Designing a minibinder against a copper-binding protein

This site on a copper-binding protein is built largely from loops that mix nonpolar side chains with charges and exposed backbone. A binder has to cover the greasy parts without stranding polar groups away from water.

Target sequence: MLRSAGLGLAGAVAGCSGSSNGDGSGGETSGDGWAGGTNVAMTDSLKFEPETLTVNVGDTVTWKTVDSVAHSVTAYEEKLPDGAAYFASGGFDSESAARGAYPEGSVGADETYSHTFETAGEFPYFCIPHESGMRGTIVVE

Starting minibinder, 93 residues: QEIEVTLVSQDYNPDYGKTFFYFLPELGDRKNSQAIAIVIDNVVRISLKDGKRYVTRIFDIDTDDPDYAEKAIEIAKEEAKEMFREKLEREAQ

Co-folded model of the target and the binder:
């Protein structure tokens, strides 16, 4: 009569990723080498993951839309370190140009955008269509 | 064939007077299958990604209409459905 397990197994979350810490790879990403974390995921939760990423001067950060909803990467121009290069997906030279051209520069499912950070400091950025809840920061040391 | 769409996000930017609506189809491959409507003043602009570029339709609305915001959303939703339907027909060719 009650068959509550009919969909339970089919609806189970991911195996080990949903249960316990990933050993070695997940816990070792805090700047100790290989997993220095130069990649940012853009998700259907309308978030940059990680929200804050620390890299070294000269590092290239790569953003990827990992789900279905497209996003953008757009720096807050007036908040960048003095002398830093502007960055926005689509290759725009200013915040106003990026905002005005949207949806141009949108990063669709499985697409990427990369930027190489040559100036130390904090680089706040956002997604144009989701700005109210989708913001991030690259900390360049 | 009628395509239903889901409004999955809405965001208003008061500094630019823009409201963004993001629609996904209930059928088909959701990767690269999205429509973005941008409402600025009397203009509704609906863009749908087709490969690496956006196909865009533009509509005027009456900003003196007290139901202006609701009508903008309805225009955006109905045109997103039509644009998805046309895209699926092209891809079935």
């Amino acid at each position: 009569m009650l068959r509550s397990a009919g969909l339970g197994l089919a609806g189970a979350v991911a195996g080990c990723s949903g249960s316990s810490n990933g050993d070695g790879s997940g816990g070792e990403t805090s700047g100790d080498g290989w997993a220095g974390g130069t990649n940012v995921a853009m998700t259907d939760s309308l978030k940059f993951e990680p929200e804050t990423l620390t890299v070294n001067v000269g590092d290239t950060v790569t953003w990827k839309t990992v789900d279905s909803v497209a996003h953008s990467v757009t720096a807050y121009e007036e908040k960048l370190p003095d002398g830093a290069a502007y960055f926005a997906s689509g290759g725009f030279d200013s915040e106003s140009a990026a905002r005005g051209a949207y949806p141009e520069g949108s990063v669709g499912a499985d697409e990427t955008y990369s930027h190489t950070f040559e100036t130390a400091g904090e680089f706040p950025y956002f997604c144009i269509p989701h700005e109210s809840g989708m913001r991030g920061t690259i900390v360049v040391e | 064939q009628e395509i239903e769409v889901t409004l999955v996000s809405q965001d208003y930017n008061p500094d630019y007077g823009k409201t963004f609506f993001y629609f996904l189809p209930e059928l088909g491959d959701r990767k690269n299958s999205q429509a973005i409507a941008i409402v600025i003043d009397n203009v509704v602009r609906i863009s749908l990604k087709d490969g690496k570029r956006y196909v865009t339709r533009i509509f005027d609305i009456d900003t003196d209409d007290p139901d202006y915001a609701e009508k903008a959303i309805e225009i955006a939703k109905e045109e997103a459905k039509e644009m998805f339907r046309e895209k699926l027909e092209r891809e079935a060719q």

All structures and rankings here were computed, and none was measured at the bench. Each round made swaps in the working design, the best binder so far, and they were carried forward only if the variant ranked higher.

1. K31A+Q34R+K49R changed three polar contacts: K31 lay against target A109 and paired with D110, Q34 hydrogen-bonded to the target's A70 backbone, and K49 paired with target E111. The variant ranked far lower. It could not be placed reliably, so disrupted charge pairing is only a possible cause.

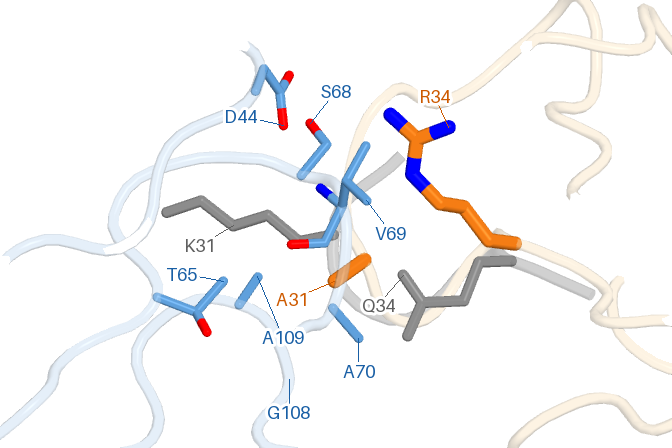
K31A and Q34R laid onto the earlier pose near target A70 and A109, with old side chains gray, new ones orange and target residues blue. Only one of the repeated predictions is pictured each time, with dashes for its possible hydrogen bonds; the text counts only contacts that most of the models share.

2. Y22N+Y54W replaced two tyrosines. Y22 covered target V69 and A70, bonding to the latter's backbone; Y54 covered target P103 and S106, bonding to the serine. A large predicted gain made this the working design. N22 only grazed the target, while W54 spanned target P103, E104 and S106, and binder V8 reached target V69. The broader indole may have helped, as may reduced bulk at 22.

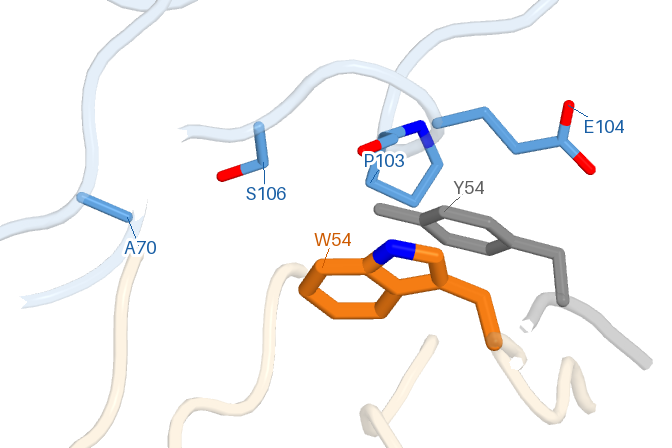
Y54W beside target P103, E104 and S106.

3. In V8M+Q10L+D41Y, only V8 had a steady partner, target V69. The result ranked lower. M8 kept that partner, L10 brushed target L9, Y41 met target L2, and binder N22 bonded to target H130. These added contacts leave the loss unexplained.

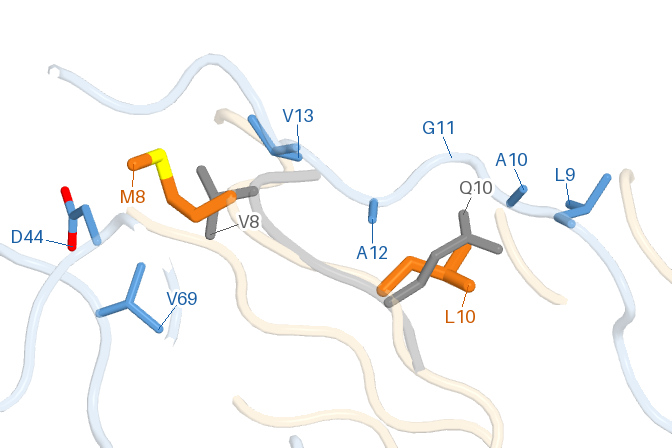
V8M and Q10L near target L9 and V69.

4. F20G+S47A trimmed F20, which nestled among target Y102, I128 and P129, and S47, which touched target P103. The predicted loss was large, and no dependable pose emerged. Glycine probably left that nonpolar patch uncovered and loosened the binder's second strand.

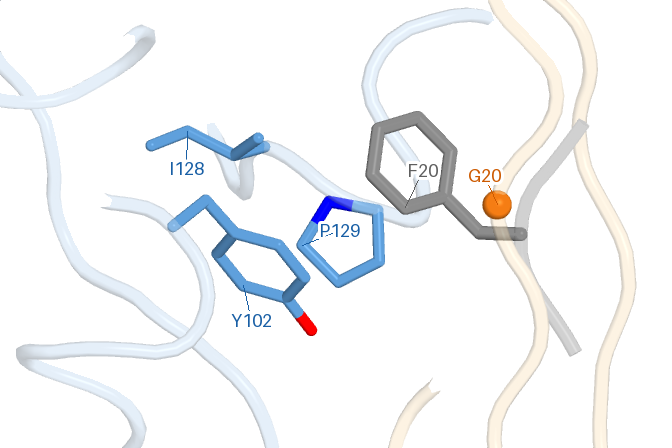
F20G with target Y102, I128 and P129.

5. L7V+Q10F+D65I altered three residues without steady target contacts. This variant ranked lower. The replacements found no partners either, while binder Q34, I38 and W54 lost their packing against target V69, Y102 and S106, respectively, suggesting an effect transmitted through the fold.

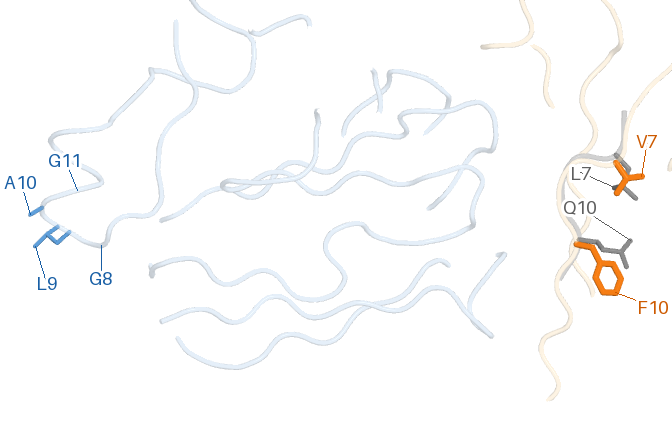
Q10F and L7V near target G8 through G11.

6. Q10K+Y12K put lysines at two first-strand positions that had no lasting hold on the target. It ranked far lower. The binder shifted, though neither lysine engaged the target, so direct contacts offer no explanation.

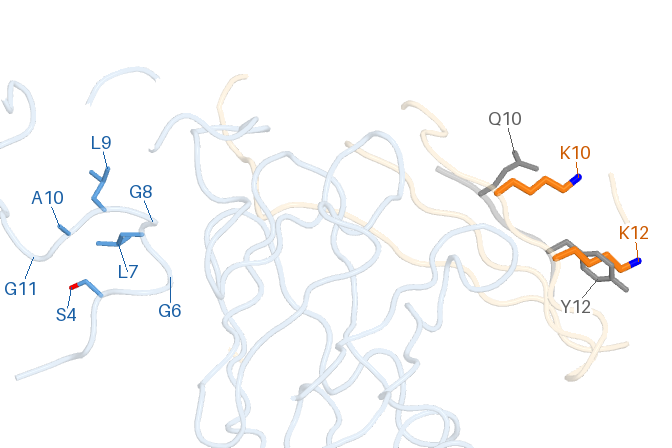
Q10K and Y12K near target S4, L7 and L9.

7. S9I+Y68N replaced S9, hydrogen-bonded to target H130, and Y68, a helix residue with no steady partner. A large predicted loss followed, with no trustworthy pose. Isoleucine lacks the hydroxyl for that bond, although the helix swap may also have hurt.

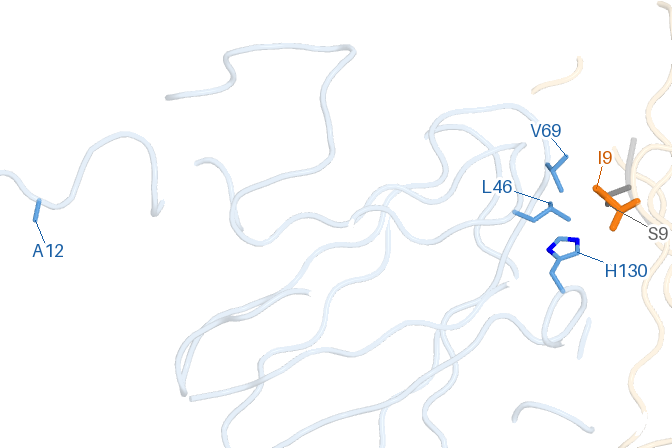
S9I with target L46, V69 and H130.

8. V8L+S9T+V44L enlarged V8, which touched target V69, S9, which bonded to target H130, and the noncontacting V44. It ranked higher and became the working design. L8 stayed on target V69, while T9 kept the bond and added packing against target L46 and V69. As the pose moved, binder K18 bonded to the target's R99 backbone, and binder D11, K31 and S47 shed contacts. Threonine's extra methyl plausibly helped, but that swap was not tested alone.

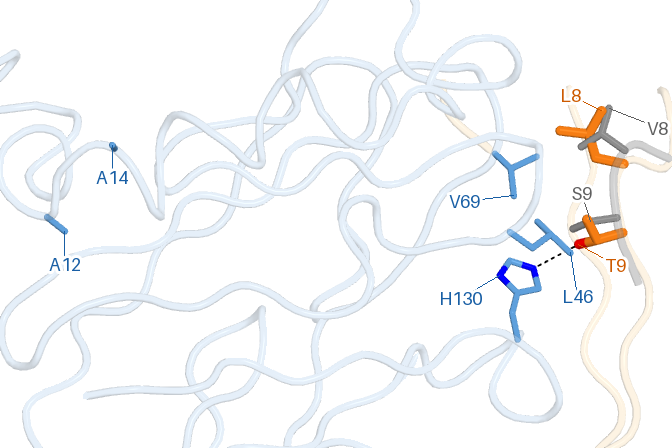
S9T and V8L beside target L46, V69 and H130.

9. F20R+I36V+S47R changed F20, on target Y102, I128 and P129; I36, on target Y102 and P103; and S47, which now only skimmed that proline. The variant ranked far lower and had no convincing placement. Burying charge against nonpolar rings was probably costly.

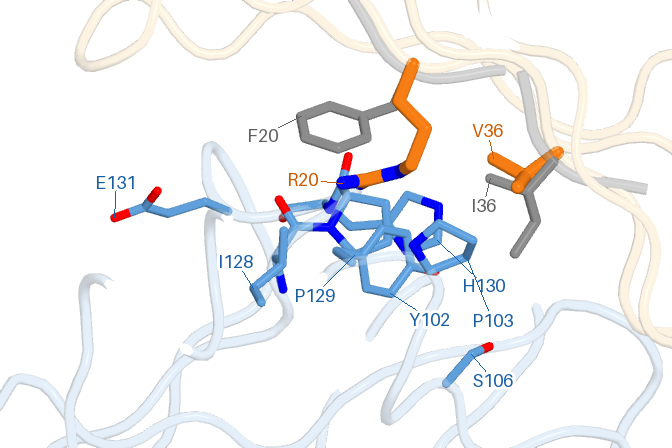
F20R and I36V laid onto the earlier pose by target Y102, P103, I128 and P129.

10. T9Q+F20V exchanged the residues facing target L46, V69 and H130 (T9) and target Y102, I128 and P129 (F20). The predicted loss was large. In a shifted pose, Q9 retained only target L46 and V20 only target P129, and binder N13 lost its bond to target E131. Both patches seem to have fitted less well.

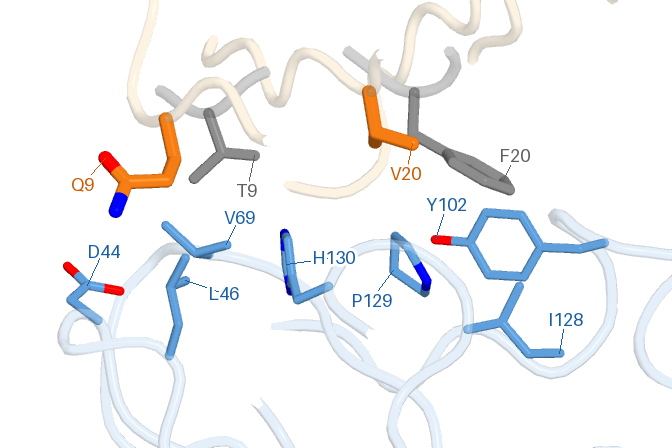
T9Q and F20V with target L46, Y102, P129 and H130.

11. L8P+K18H replaced L8, against target V69, and K18, bonded to the target's R99 backbone. It ranked far lower. P8 still touched the valine, but H18 had no steady partner. Besides that lost bond, proline, lacking a backbone NH, may have disturbed the strand.

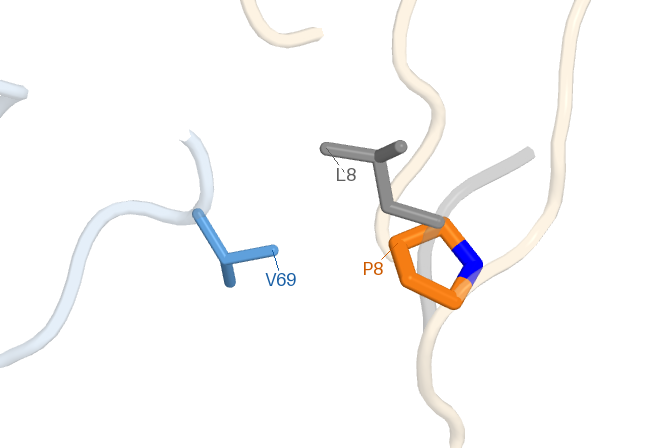
L8P beside target V69.

12. D11T+Y16W+I38Y changed residues resting on target H130, R99 and Y102, respectively; Y16 also hydrogen-bonded to that arginine. This brought a large predicted loss. The pose moved: T11 kept its partner, W16 reached target I128 but lost the bond, and Y38 barely met the surface. The larger rings may have unseated the sheet.

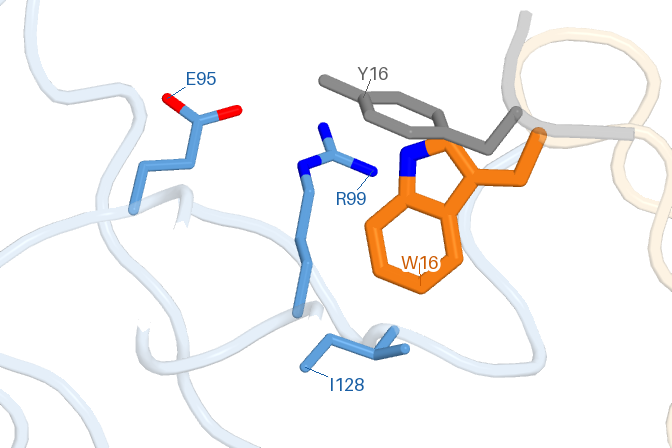
Y16W near target E95, R99 and I128.

13. S33E+E78R altered a loop serine that brushed target S68 and a helix glutamate with no steady contact. The variant ranked higher, and both swaps were kept. Neither new residue engaged the target, but the pose shifted, taking binder Q34 from target S68 and V69 to S106 and G108, and costing binder W54 a bond to the target's P103 backbone. The benefit was presumably indirect.

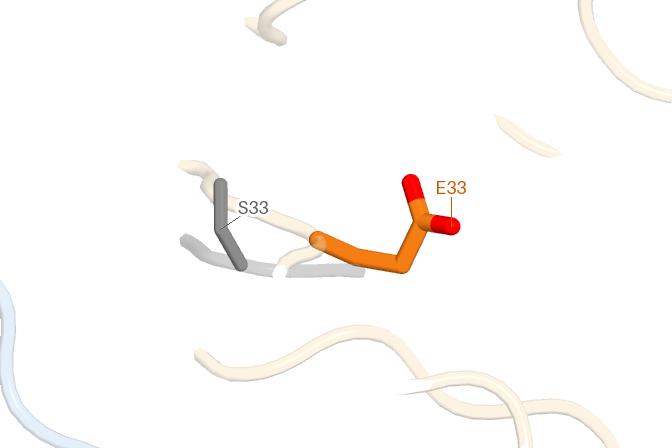
S33E, with no target residue close enough to draw.

14. D11L+Q34P replaced D11, against target H130, and Q34, which bonded to target S106 and touched G108. A predicted loss resulted. L11 kept the histidine contact, while P34 lay on target A70 in an altered pose. Proline could not supply glutamine's bond and may have strained the strand.

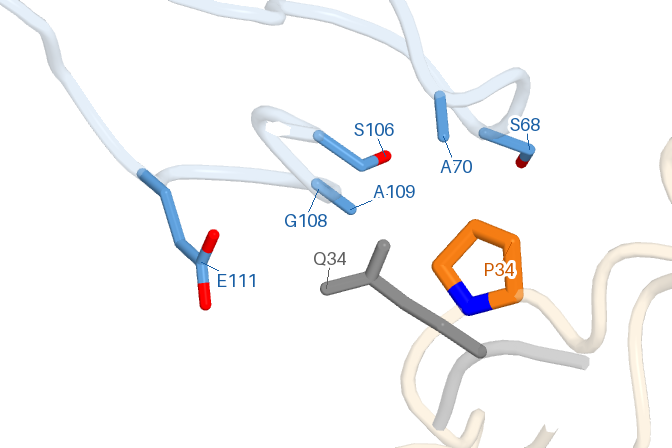
Q34P near target A70, S106 and G108.

15. L8I+T9S+R85E changed L8, on target S68 and V69; T9, on target L46, V69 and H130; and the noncontacting R85. It ranked far lower. The binder moved, I8 held only target V69, and S9 merely grazed target V69 and H130. This fits a role for threonine's methyl, without isolating it.

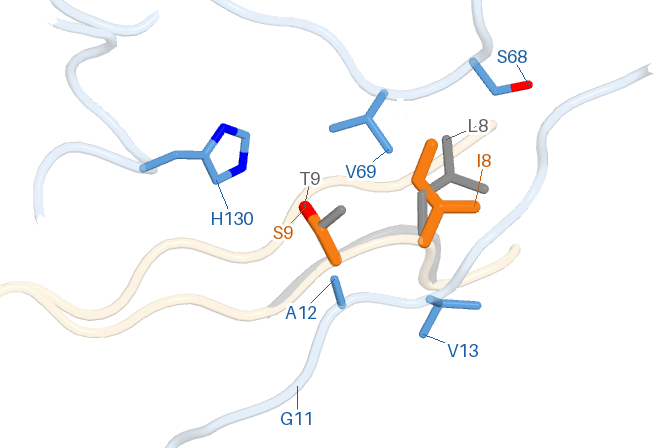
T9S and L8I near target S68, V69 and H130, with the old binder laid onto the new pose.

16. T9R+N22D+K49M replaced the polar partners of target H130, the A70 backbone and E111, respectively. The predicted loss was large. In a rearranged interface, R9 touched only target L46, D22 took over the bond to target H130, and M49 had no partner. The lost salt bridge and arginine's bulk are both plausible causes.

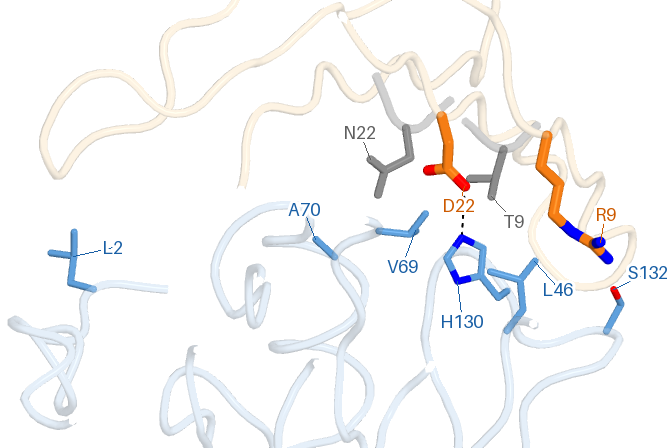
T9R and N22D with target L46, A70 and H130.

17. Y16I+K18R changed two partners of target R99: Y16 packed and bonded there, and K18 bonded to its backbone. The ranking was essentially unchanged, so the working design stood. R18 preserved the backbone bond while I16 made only glancing contact, suggesting that the tyrosine was dispensable or that arginine compensated.

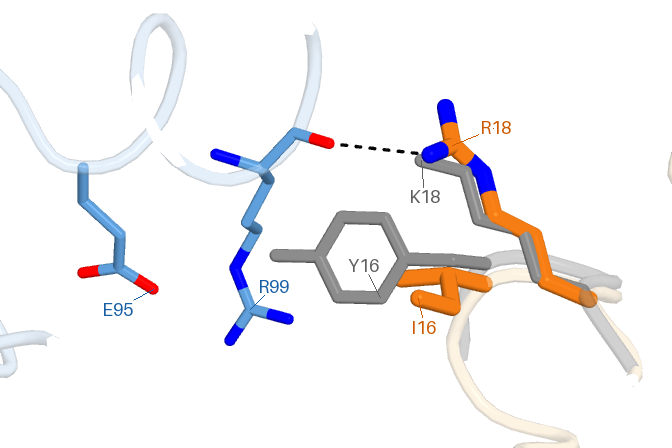
Y16I and K18R beside target E95 and R99.

18. L7E+I36Q put polar groups in place of L7, which had no steady partner, and I36, which covered target Y102 and P103. It ranked far lower, without a reliable pose. Glutamine probably suited those rings poorly, and glutamate may have unsettled the fold.

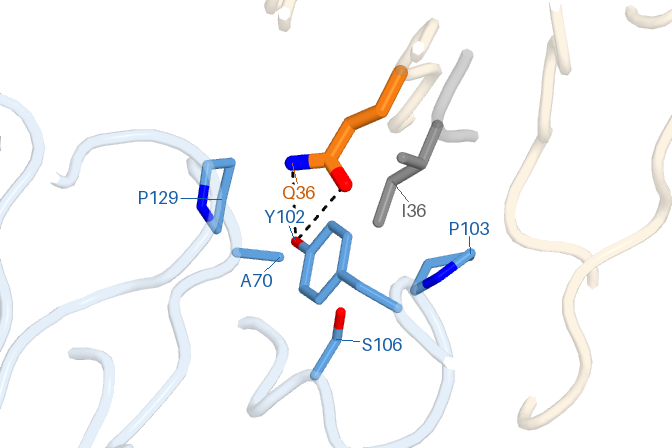
I36Q with target Y102 and P103.

19. T6I+L7W enlarged two first-strand residues lacking steady target contacts. The outcome was a large predicted loss. Neither replacement engaged the target, yet the pose changed, perhaps because the binder's own packing was disturbed.

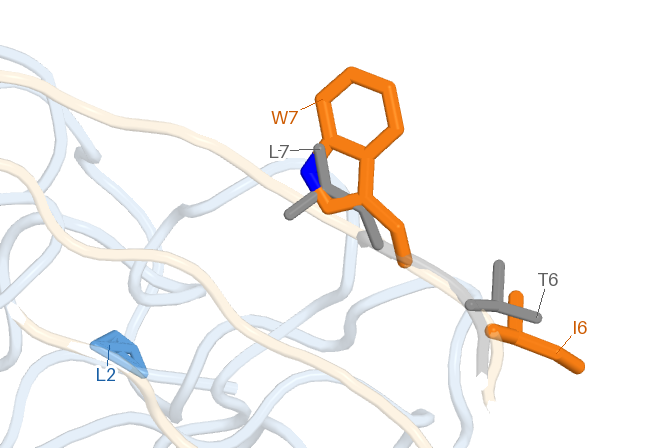
T6I and L7W near target L2.

The best design came from round 13 and carried V8L+S9T+Y22N+S33E+V44L+Y54W+E78R. It ranked far higher than the start, with a confidently predicted interface.

Final sequence: QEIEVTLLTQDYNPDYGKTFFNFLPELGDRKNEQAIAIVIDNVLRISLKDGKRWVTRIFDIDTDDPDYAEKAIEIAKREAKEMFREKLEREAQ

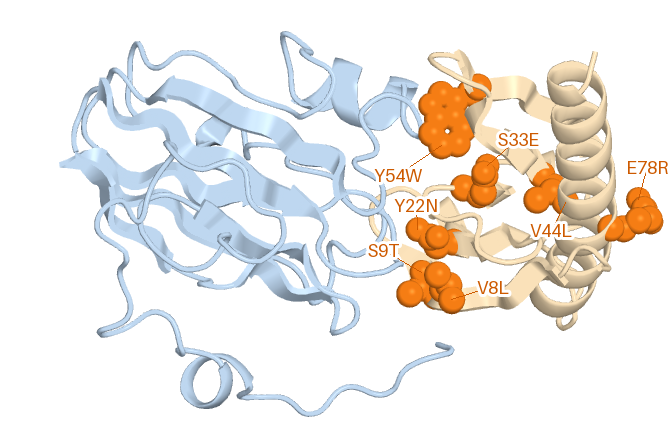
The final complex, with the target pale blue, the binder pale orange and side chains that differ from the start as orange spheres.

The predictions favor a sheet with a nonpolar center: an aromatic F20 against target Y102, I128 and P129, aliphatic I36 and I38 on the target's Y102–P103 patch, and a broad W54 over target P103, E104 and S106. Alongside, binder L8 covers target V69, and T9 offers both compact packing and a hydroxyl for target H130. Polar partners complete the modelled interface, with binder N13, K18, N22, Q34 and K49 meeting target E131, the R99 backbone, the A70 backbone, S106 and E111, respectively.

Because swaps always came in groups, individual preferences remain inferences. The rankings argue against shrinking or charging binder position 20, making 36 polar, replacing threonine at 9, giving up lysine at 49, or putting proline in the strands. They also favor leaving binder L7 and Q10 alone, although neither steadily touched the target.